# Designing a minibinder for an Oligella CDI immunity protein

The target is a CDI immunity protein domain-containing protein from Oligella.

Target sequence: MKIKYTNRYRTVILDVFSIYWGMRNEGTKEEEVFTYFYAIYGPQDAALGVYDSKEVEVVDPRLEGEWVYTGNMRFNGVCYAPLAKERLLDDVIDRDPEAIKKFLQFAIRDGLLDAELYKDAL

Starting binder: MKTLKELLDEAVEYAKNKEYEKAKERARGIRKKLKELYKKYPNNQELIDTLDDYLDVARAARPRGDFPDAEYLRELIDKIEELVKNA

Co-folded model of the target and the binder:
């Protein structure tokens, strides 16, 4: 899955590996629907950043590779299966070098990331 | 040395005051402590399920640094602490 993020200086296409969505109360008023994407920026920064759906455009809606449901009673979620099954998700978010290398190896094996582009991050 | 409950309470308070970087730092401290619990109790399925539930809920709250589910997260921390005490 790919999203387009635009700021004042550039437009980038980011690869998404986890999605969370649900409803949130703001006090006693109307509930607000939220959707958050966890995406990597690129080979120079392969940690997972988080993006609100209101700040990005989905440009490729396909969930390529194996994904698993990760929601609970409060919200829904889906995650690229190796991130969930190997419990890598939070470590990749926190920029753990070993977790990032494992994650990239899975993503390259599954054809989700270009091996040549990411070779120096391994 | 701060407890899980102290870290969560600080994170919630910082988020209320829009000090989001300080809230994120506290949230990272919580994740480090939970990571050690996974290592220490790799076969305690009820604890593991509770840790997974905490992390999933906390990830849904992370984008803004606020803690809309703070009461539920406190309940999960209380359960984690009880499970560790009885482990």
């Amino acid at each position: 899955m790919k999203i387009k993020y635009t700021n004042r200086y550039r437009t980038v296409i980011l690869d998404v590996f986890s999605i969370y969505w649900g409803m949130r109360n703001e006090g006693t008023k109307e509930e607000e629907v939220f959707t958050y994407f966890y995406a990597i920026y690129g080979p120079q920064d392969a940690a997972l950043g988080v993006y609100d759906s209101k700040e990005v455009e989905v440009v490729d809606p396909r969930l390529e590779g194996e994904w698993v449901y990760t929601g609970n009673m409060r919200f829904n979620g889906v995650c690229y299966a190796p991130l969930a099954k190997e419990r890598l998700l939070d470590d990749v978010i926190d920029r753990d070098p070993e977790a990032i290398k494992k994650f990239l190896q899975f993503a390259i094996r599954d054809g989700l990331l270009d091996a040549e582009l990411y070779k120096d991050a391994l | 040395m701060k407890t899980l409950k102290e870290l969560l309470d600080e994170a919630v308070e910082y988020a209320k005051n829009k000090e989001y970087e300080k809230a994120k730092e506290r949230a990272r401290g919580i994740r480090k402590k939970l990571k050690e619990l996974y290592k220490k109790y790799p076969n305690n399925q009820e604890l593991i399920d509770t840790l997974d539930d905490y992390l999933d809920v906390a990830r849904a709250a992370r984008p803004r640094g606020d803690f809309p589910d703070a009461e539920y997260l406190r309940e999960l921390i209380d359960k984690i602490e009880e499970l560790v005490k009885n482990a």

All structures and binding outcomes here are predicted by computer rather than measured.

## The binder's loop and helix 3

What does P68Y do in the binder's loop?

Result: Predicted binding is about the same, so the starting design remains the baseline. Pro68 rests against the target's Arg24, whereas tyrosine lies against its Glu26. The binder's Asp69 also ends up near the like-charged Glu26.

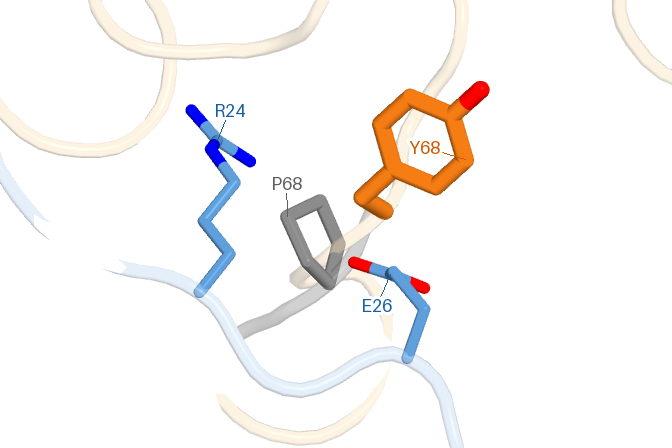
P68Y, with the old side chain in gray, the new one in orange and the target's Arg24 and Glu26 in blue. These views use one predicted model apiece and draw its polar contacts as dashes; the discussion ignores those that don't recur across predictions.

How does a small polar residue, P68S, fare there?

Result: There is no appreciable predicted change. Serine makes no lasting contact, and the binder's Ala60 parts from the target's Phe34. The proline's contact with Arg24 appears dispensable.

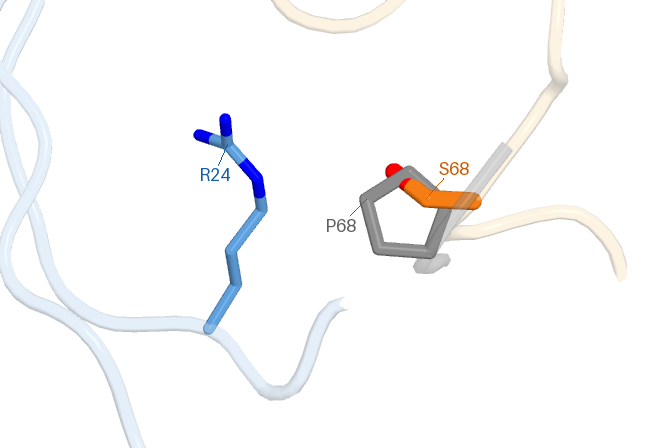
P68S beside the target's Arg24.

What happens with R59W in helix 3?

Result: This candidate shows a predicted loss. Arg59 lies against the target's Tyr20, Tyr38, Leu89 and Ile93, hydrogen bonds to Tyr20 and the Tyr38 backbone, and forms a salt bridge with Asp90. The tryptophan candidate cannot be placed reliably, so its contacts are unknown, but arginine's long, charged chain probably suits this mixed surface.

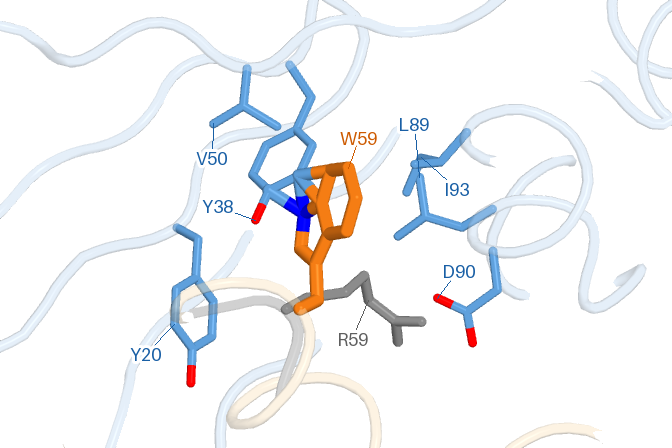
R59W among the target's Tyr20, Tyr38, Val50, Leu89, Asp90 and Ile93.

Does L55A, also in helix 3, make a difference?

Result: The prediction holds level. Leucine and alanine both only graze the target's Asp90. Elsewhere, the binder's Val57 meets the target's Arg74 and its Asp69 meets the target's Phe75, to no evident benefit.

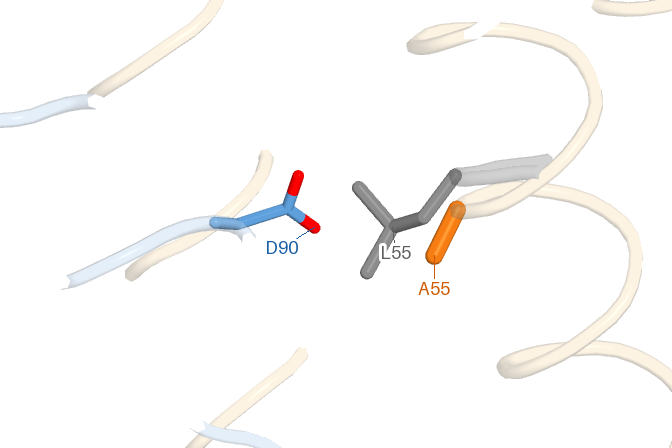
L55A near the target's Asp90.

What comes of removing a helix 3 charge with D53N?

Result: Neither a gain nor a loss is predicted. Asparagine keeps the aspartate's hydrogen bond to the target's Asn72, suggesting that this contact needs no charge.

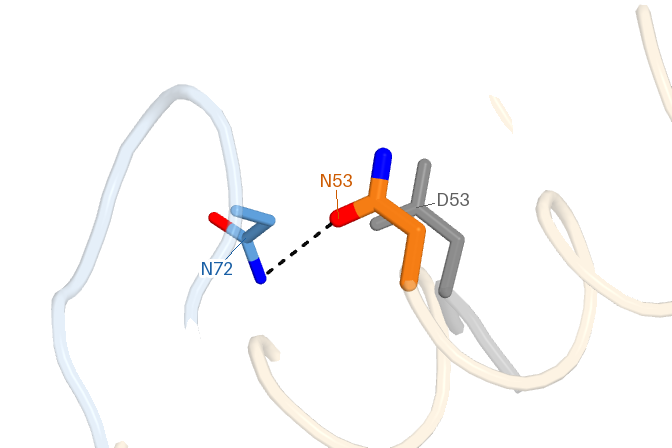
D53N with the target's Asn72.

How does D56L, a turn farther along, compare?

Result: It brings a large predicted gain and becomes the baseline. Asp56 hydrogen bonds to the target's Tyr20 and touches Phe75. Leucine nestles against Tyr20, Gly71, Asn72 and Phe75, with a backbone hydrogen bond to Tyr20. A hydrophobic side chain probably suits this aromatic patch better than a carboxylate, which is costly to withdraw from water.

Nearby, the binder's Arg62 gains a hydrogen bond to the target's Asp90 backbone, while Arg64 and Asp66 form salt bridges with the target's Glu32 and Arg24, respectively. The binder's Arg59 gives up its hydrogen bonds to the target's Tyr20 and Tyr38.

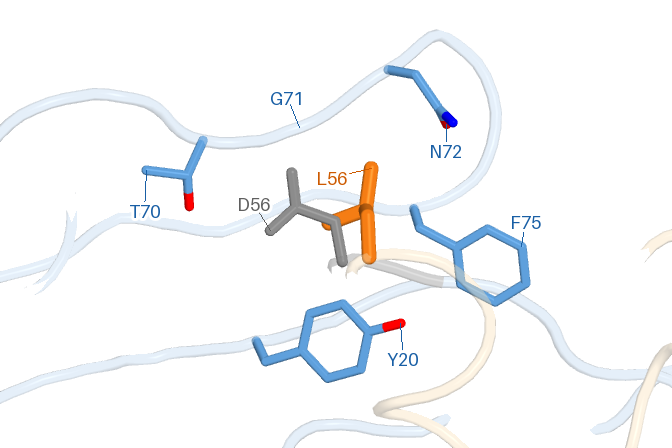
D56L among the target's Tyr20, Thr70, Gly71, Asn72 and Phe75.

## The loop and helix 2

With Leu56 in place, what does D69T do in the loop?

Result: A large loss is predicted. In the baseline, Asp69 sits against the target's Asn25, hydrogen bonds to that residue's backbone through both its own backbone and its side chain, and forms a salt bridge with Arg74. Threonine only touches the target's Phe75, which seems a poor exchange for that polar network.

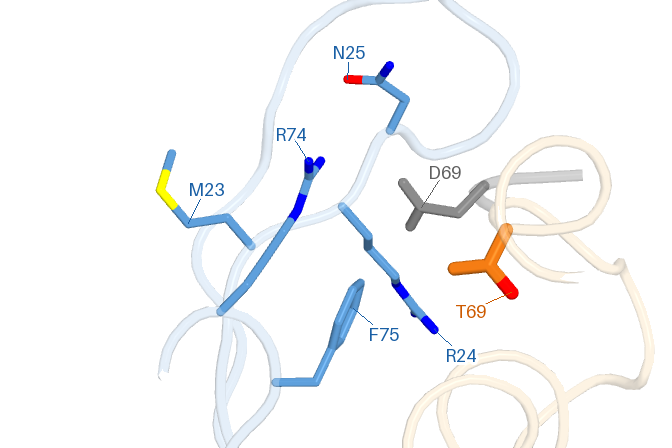
D69T with the target's Met23, Arg24, Asn25, Arg74 and Phe75.

What about Y38R in the binder's helix 2?

Result: The substitution gives a predicted loss. The binder's Tyr38 leans on the target's Arg87. Arginine keeps that contact but brings like charges together and removes the aromatic ring, which may be the more suitable partner for Arg87.

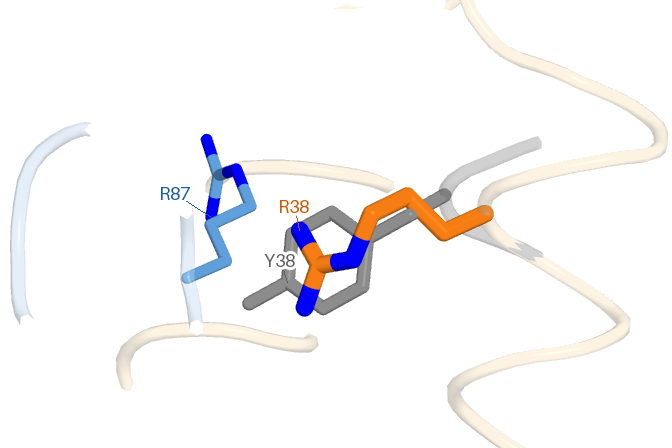
Y38R beside the target's Arg87.

How does the loop respond to P63I?

Result: Predicted binding hardly moves. Isoleucine keeps the proline's contact with the target's Val50 and exchanges Tyr36 for Ile93. Other contacts shift both ways: for example, the binder's Arg31 gains a salt bridge with the target's Asp91, while Leu56 leaves the target's Phe75. These changes may offset one another.

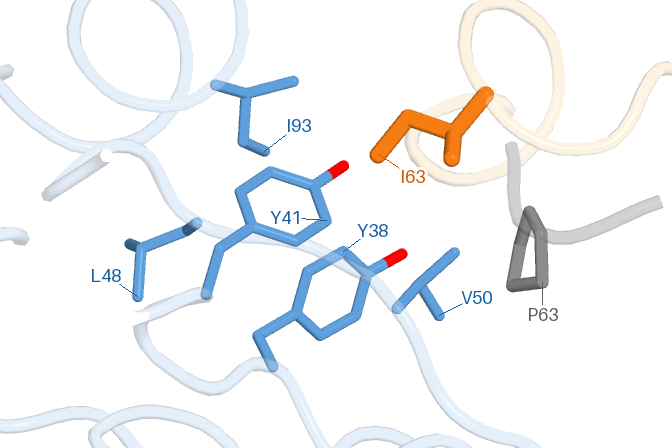
P63I, with the old binder laid onto the new pose, near the target's Tyr38, Tyr41, Leu48, Val50 and Ile93.

What follows from R64K at the next loop position?

Result: The candidate is predicted to match the baseline. Arg64 forms salt bridges with the target's Glu26 and Glu32 but also sits near the positive Arg24. Lysine finds no stable partner, so those bridges appear to contribute little on balance.

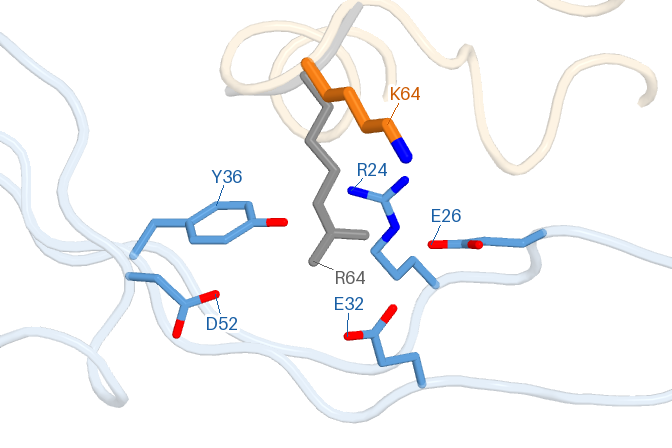
R64K with the target's Arg24, Glu26, Glu32, Tyr36 and Asp52.

## Helix 3 and the adjoining loop

What does shortening a helix 3 side chain with R59V do?

Result: The predicted loss is large. Valine still touches the target's Tyr20, Tyr38 and Leu89 and adds a backbone hydrogen bond to Tyr38, but the salt bridge with Asp90 disappears. The binder's Leu56, Asp66 and Asp69 also lose polar contacts, although its Lys35 gains one. Hydrophobic contact alone seems insufficient at position 59.

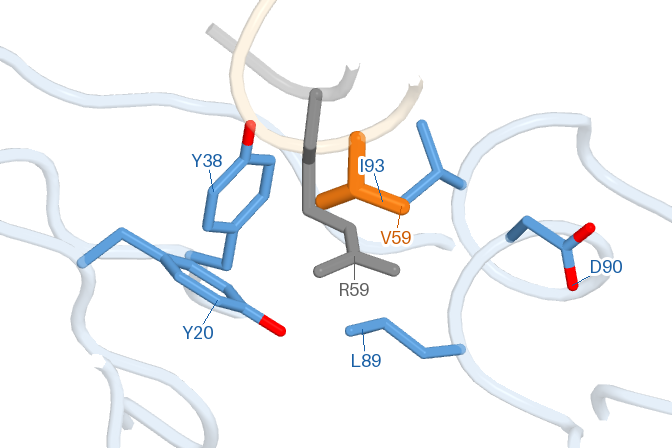
R59V among the target's Tyr20, Tyr38, Leu89, Asp90 and Ile93.

How does D69P fare in the loop?

Result: It produces a large predicted loss. The links to the target's Asn25 and Arg74 vanish, with nothing lasting in their place. Proline has neither a carboxylate nor a backbone NH, which plausibly explains this. The binder's Arg62 also loses its hydrogen bond to the target's Asp90, and Pro68 separates from the target's Arg24.

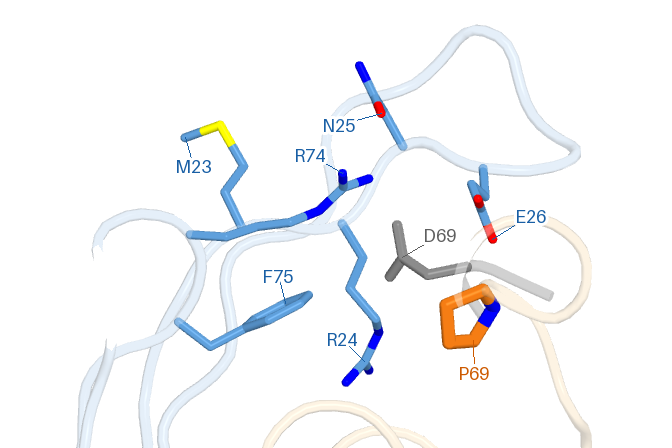
D69P with the target's Met23, Arg24, Asn25, Glu26, Arg74 and Phe75.

What is the effect of V57M in helix 3?

Result: Predicted binding suffers a large loss. Methionine retains the valine's contact with the target's Phe75 and also reaches Arg74. The binder's Arg59 regains its earlier hydrogen bonds, but bonds from Leu56, Arg62 and Asp69 to the target's Tyr20, Asp90 and Asn25, respectively, are lost. The longer side chain may alter how the binder seats.

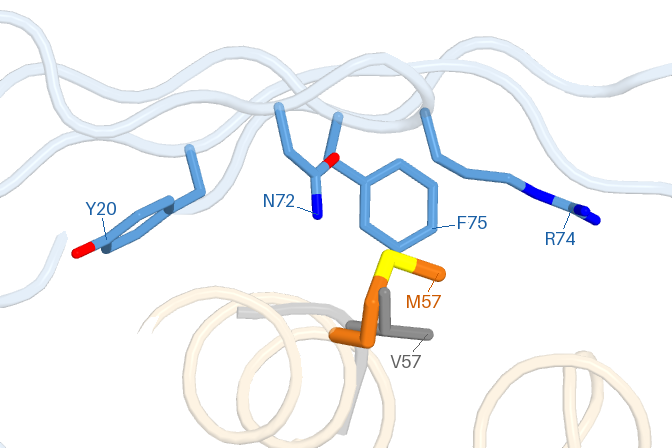
V57M near the target's Tyr20, Asn72, Arg74 and Phe75.

What happens to the loop with R64H?

Result: This is a large predicted loss. Histidine drops the salt bridges to the target's Glu26 and Glu32, but so does the tolerated lysine. Here the binder's Asp69 also loses its hold on the target's Asn25. That disruption, or the lack of a dependable positive charge, may account for the difference.

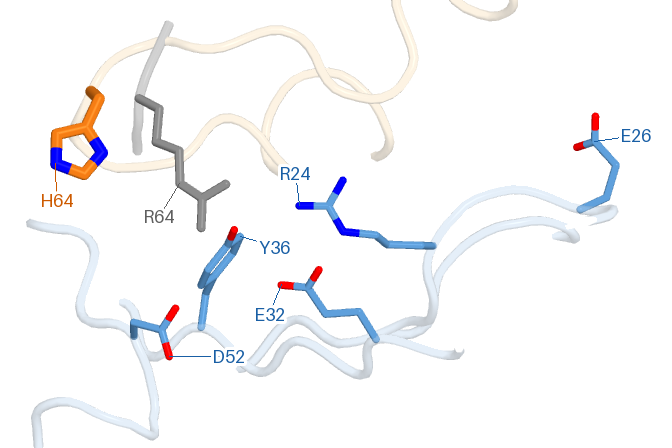
R64H with the target's Arg24, Glu26, Glu32, Tyr36 and Asp52.

## Across the helices and loop

How does an acidic residue, Y38D, do in the binder's helix 2?

Result: The candidate shows a large predicted loss. Aspartate stays against the target's Arg87 and adds a salt bridge, so the contacts do not explain the outcome. Since both charges fare worse than tyrosine, the ring itself may matter.

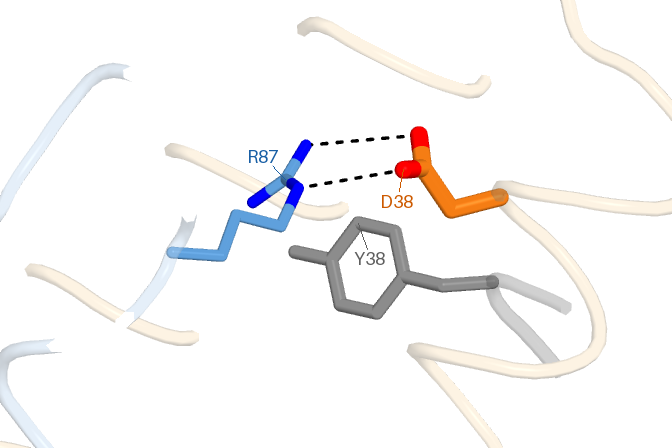
Y38D beside the target's Arg87.

What does a hydrophobic loop substitution, D69I, bring?

Result: A loss is predicted. Isoleucine merely brushes the target's Phe75 and abandons Asn25 and Arg74, while the binder's Arg62, Arg64 and Asp66 also shed polar contacts. As with threonine and proline, the missing aspartate network is the likely cause.

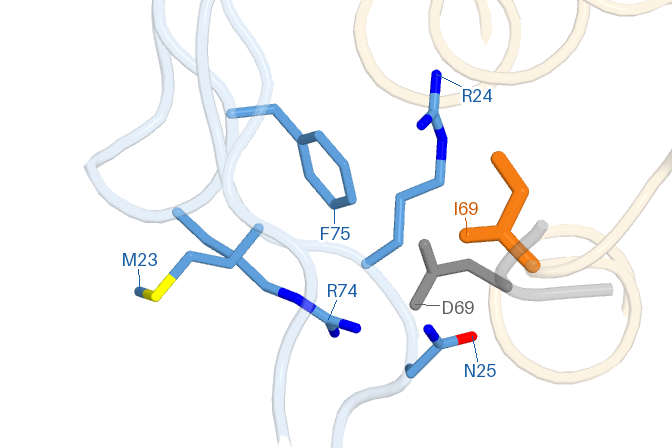
D69I with the target's Met23, Arg24, Asn25, Arg74 and Phe75.

How does L56Q in helix 3 compare with the baseline?

Result: Glutamine gives a predicted loss. It preserves the backbone hydrogen bond to the target's Tyr20 and still touches Tyr20 and Asn72, but no longer Gly71 or Phe75. This suggests that leucine's nonpolar shape matters beyond its lack of charge.

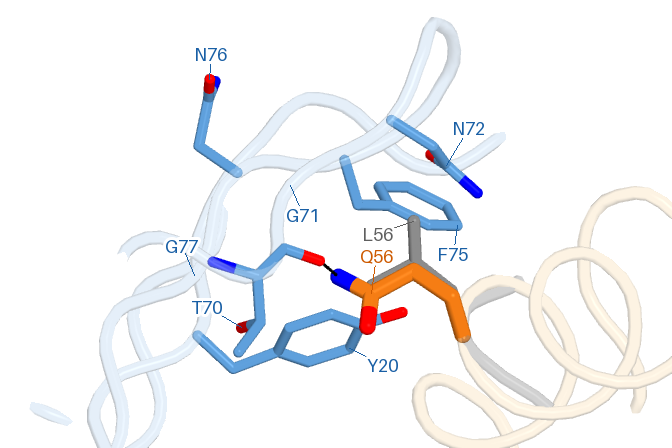
L56Q among the target's Tyr20, Thr70, Gly71, Asn72, Phe75, Asn76 and Gly77.

What does R28Y do in helix 2?

Result: It yields a predicted gain and joins D56L in the baseline. With Leu56 present, Arg28 only skims the target's Asp94, whereas tyrosine settles against it. The broad ring probably offers a better surface than the flexible arginine, even beside an acidic residue.

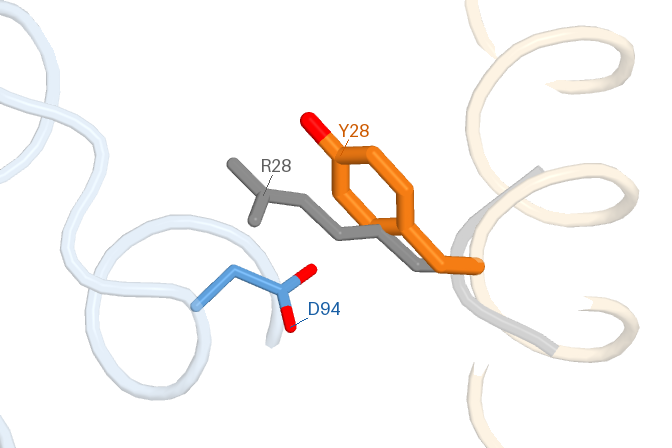
R28Y beside the target's Asp94.

What comes of A60M in helix 3?

Result: Against the updated baseline, the predicted loss is large. Ala60 fits against the target's Tyr20 and Phe75, with backbone hydrogen bonds to Tyr20 and Arg24. Methionine adds contact with Phe34 but loses the bond to Tyr20. Although the binder's Arg59 and Asp69 gain polar contacts, its Leu56 and Arg62 lose hydrogen bonds, and Leu56 leaves the target's Phe75. The extra bulk likely crowds the patch.

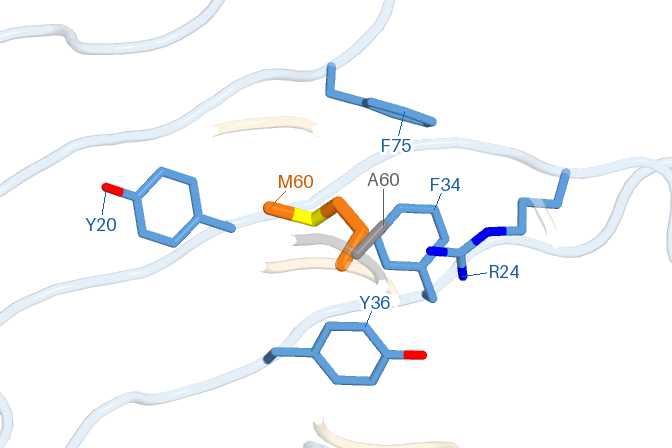
A60M among the target's Tyr20, Arg24, Phe34, Tyr36 and Phe75.

## The whole interface

The best design carries D56L and R28Y, with a large predicted gain over the start and a confidently modelled interface.

Final binder: MKTLKELLDEAVEYAKNKEYEKAKERAYGIRKKLKELYKKYPNNQELIDTLDDYLLVARAARPRGDFPDAEYLRELIDKIEELVKNA

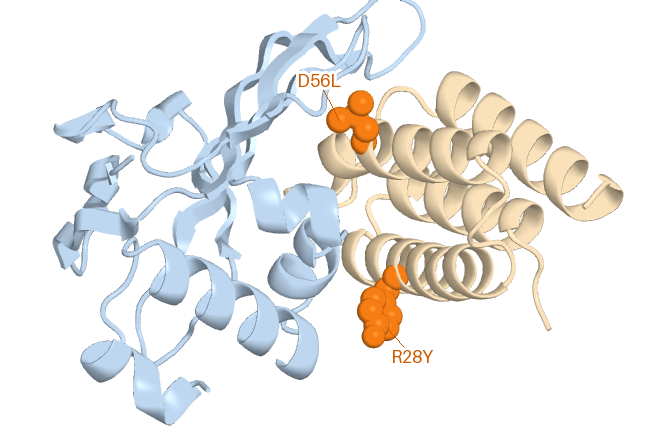
The final complex, with the target in pale blue, the binder in pale orange and the side chains changed by R28Y and D56L as orange spheres.

What does this target want from a binder?

On helix 3, the predictions favor a hydrophobic leucine at position 56 against the target's Tyr20 and Phe75, with compact Val57 and Ala60 alongside. Arg59 combines nonpolar contact with a salt bridge to the target's Asp90. In the loop, they favor Asp69 facing the target's Asn25 and Arg74, and arginine or lysine at position 64. On helix 2, tyrosines at positions 28 and 38 suit the target's Asp94 and Arg87, respectively.

Binder positions 53, 55, 63 and 68 tolerate the substitutions tried. The predictions disfavor aspartate or glutamine at 56, methionine at 57 or 60, histidine at 64, a charge at 38, and replacing Arg59 or Asp69. An added contact is no assurance of a predicted gain, especially when neighboring hydrogen bonds give way.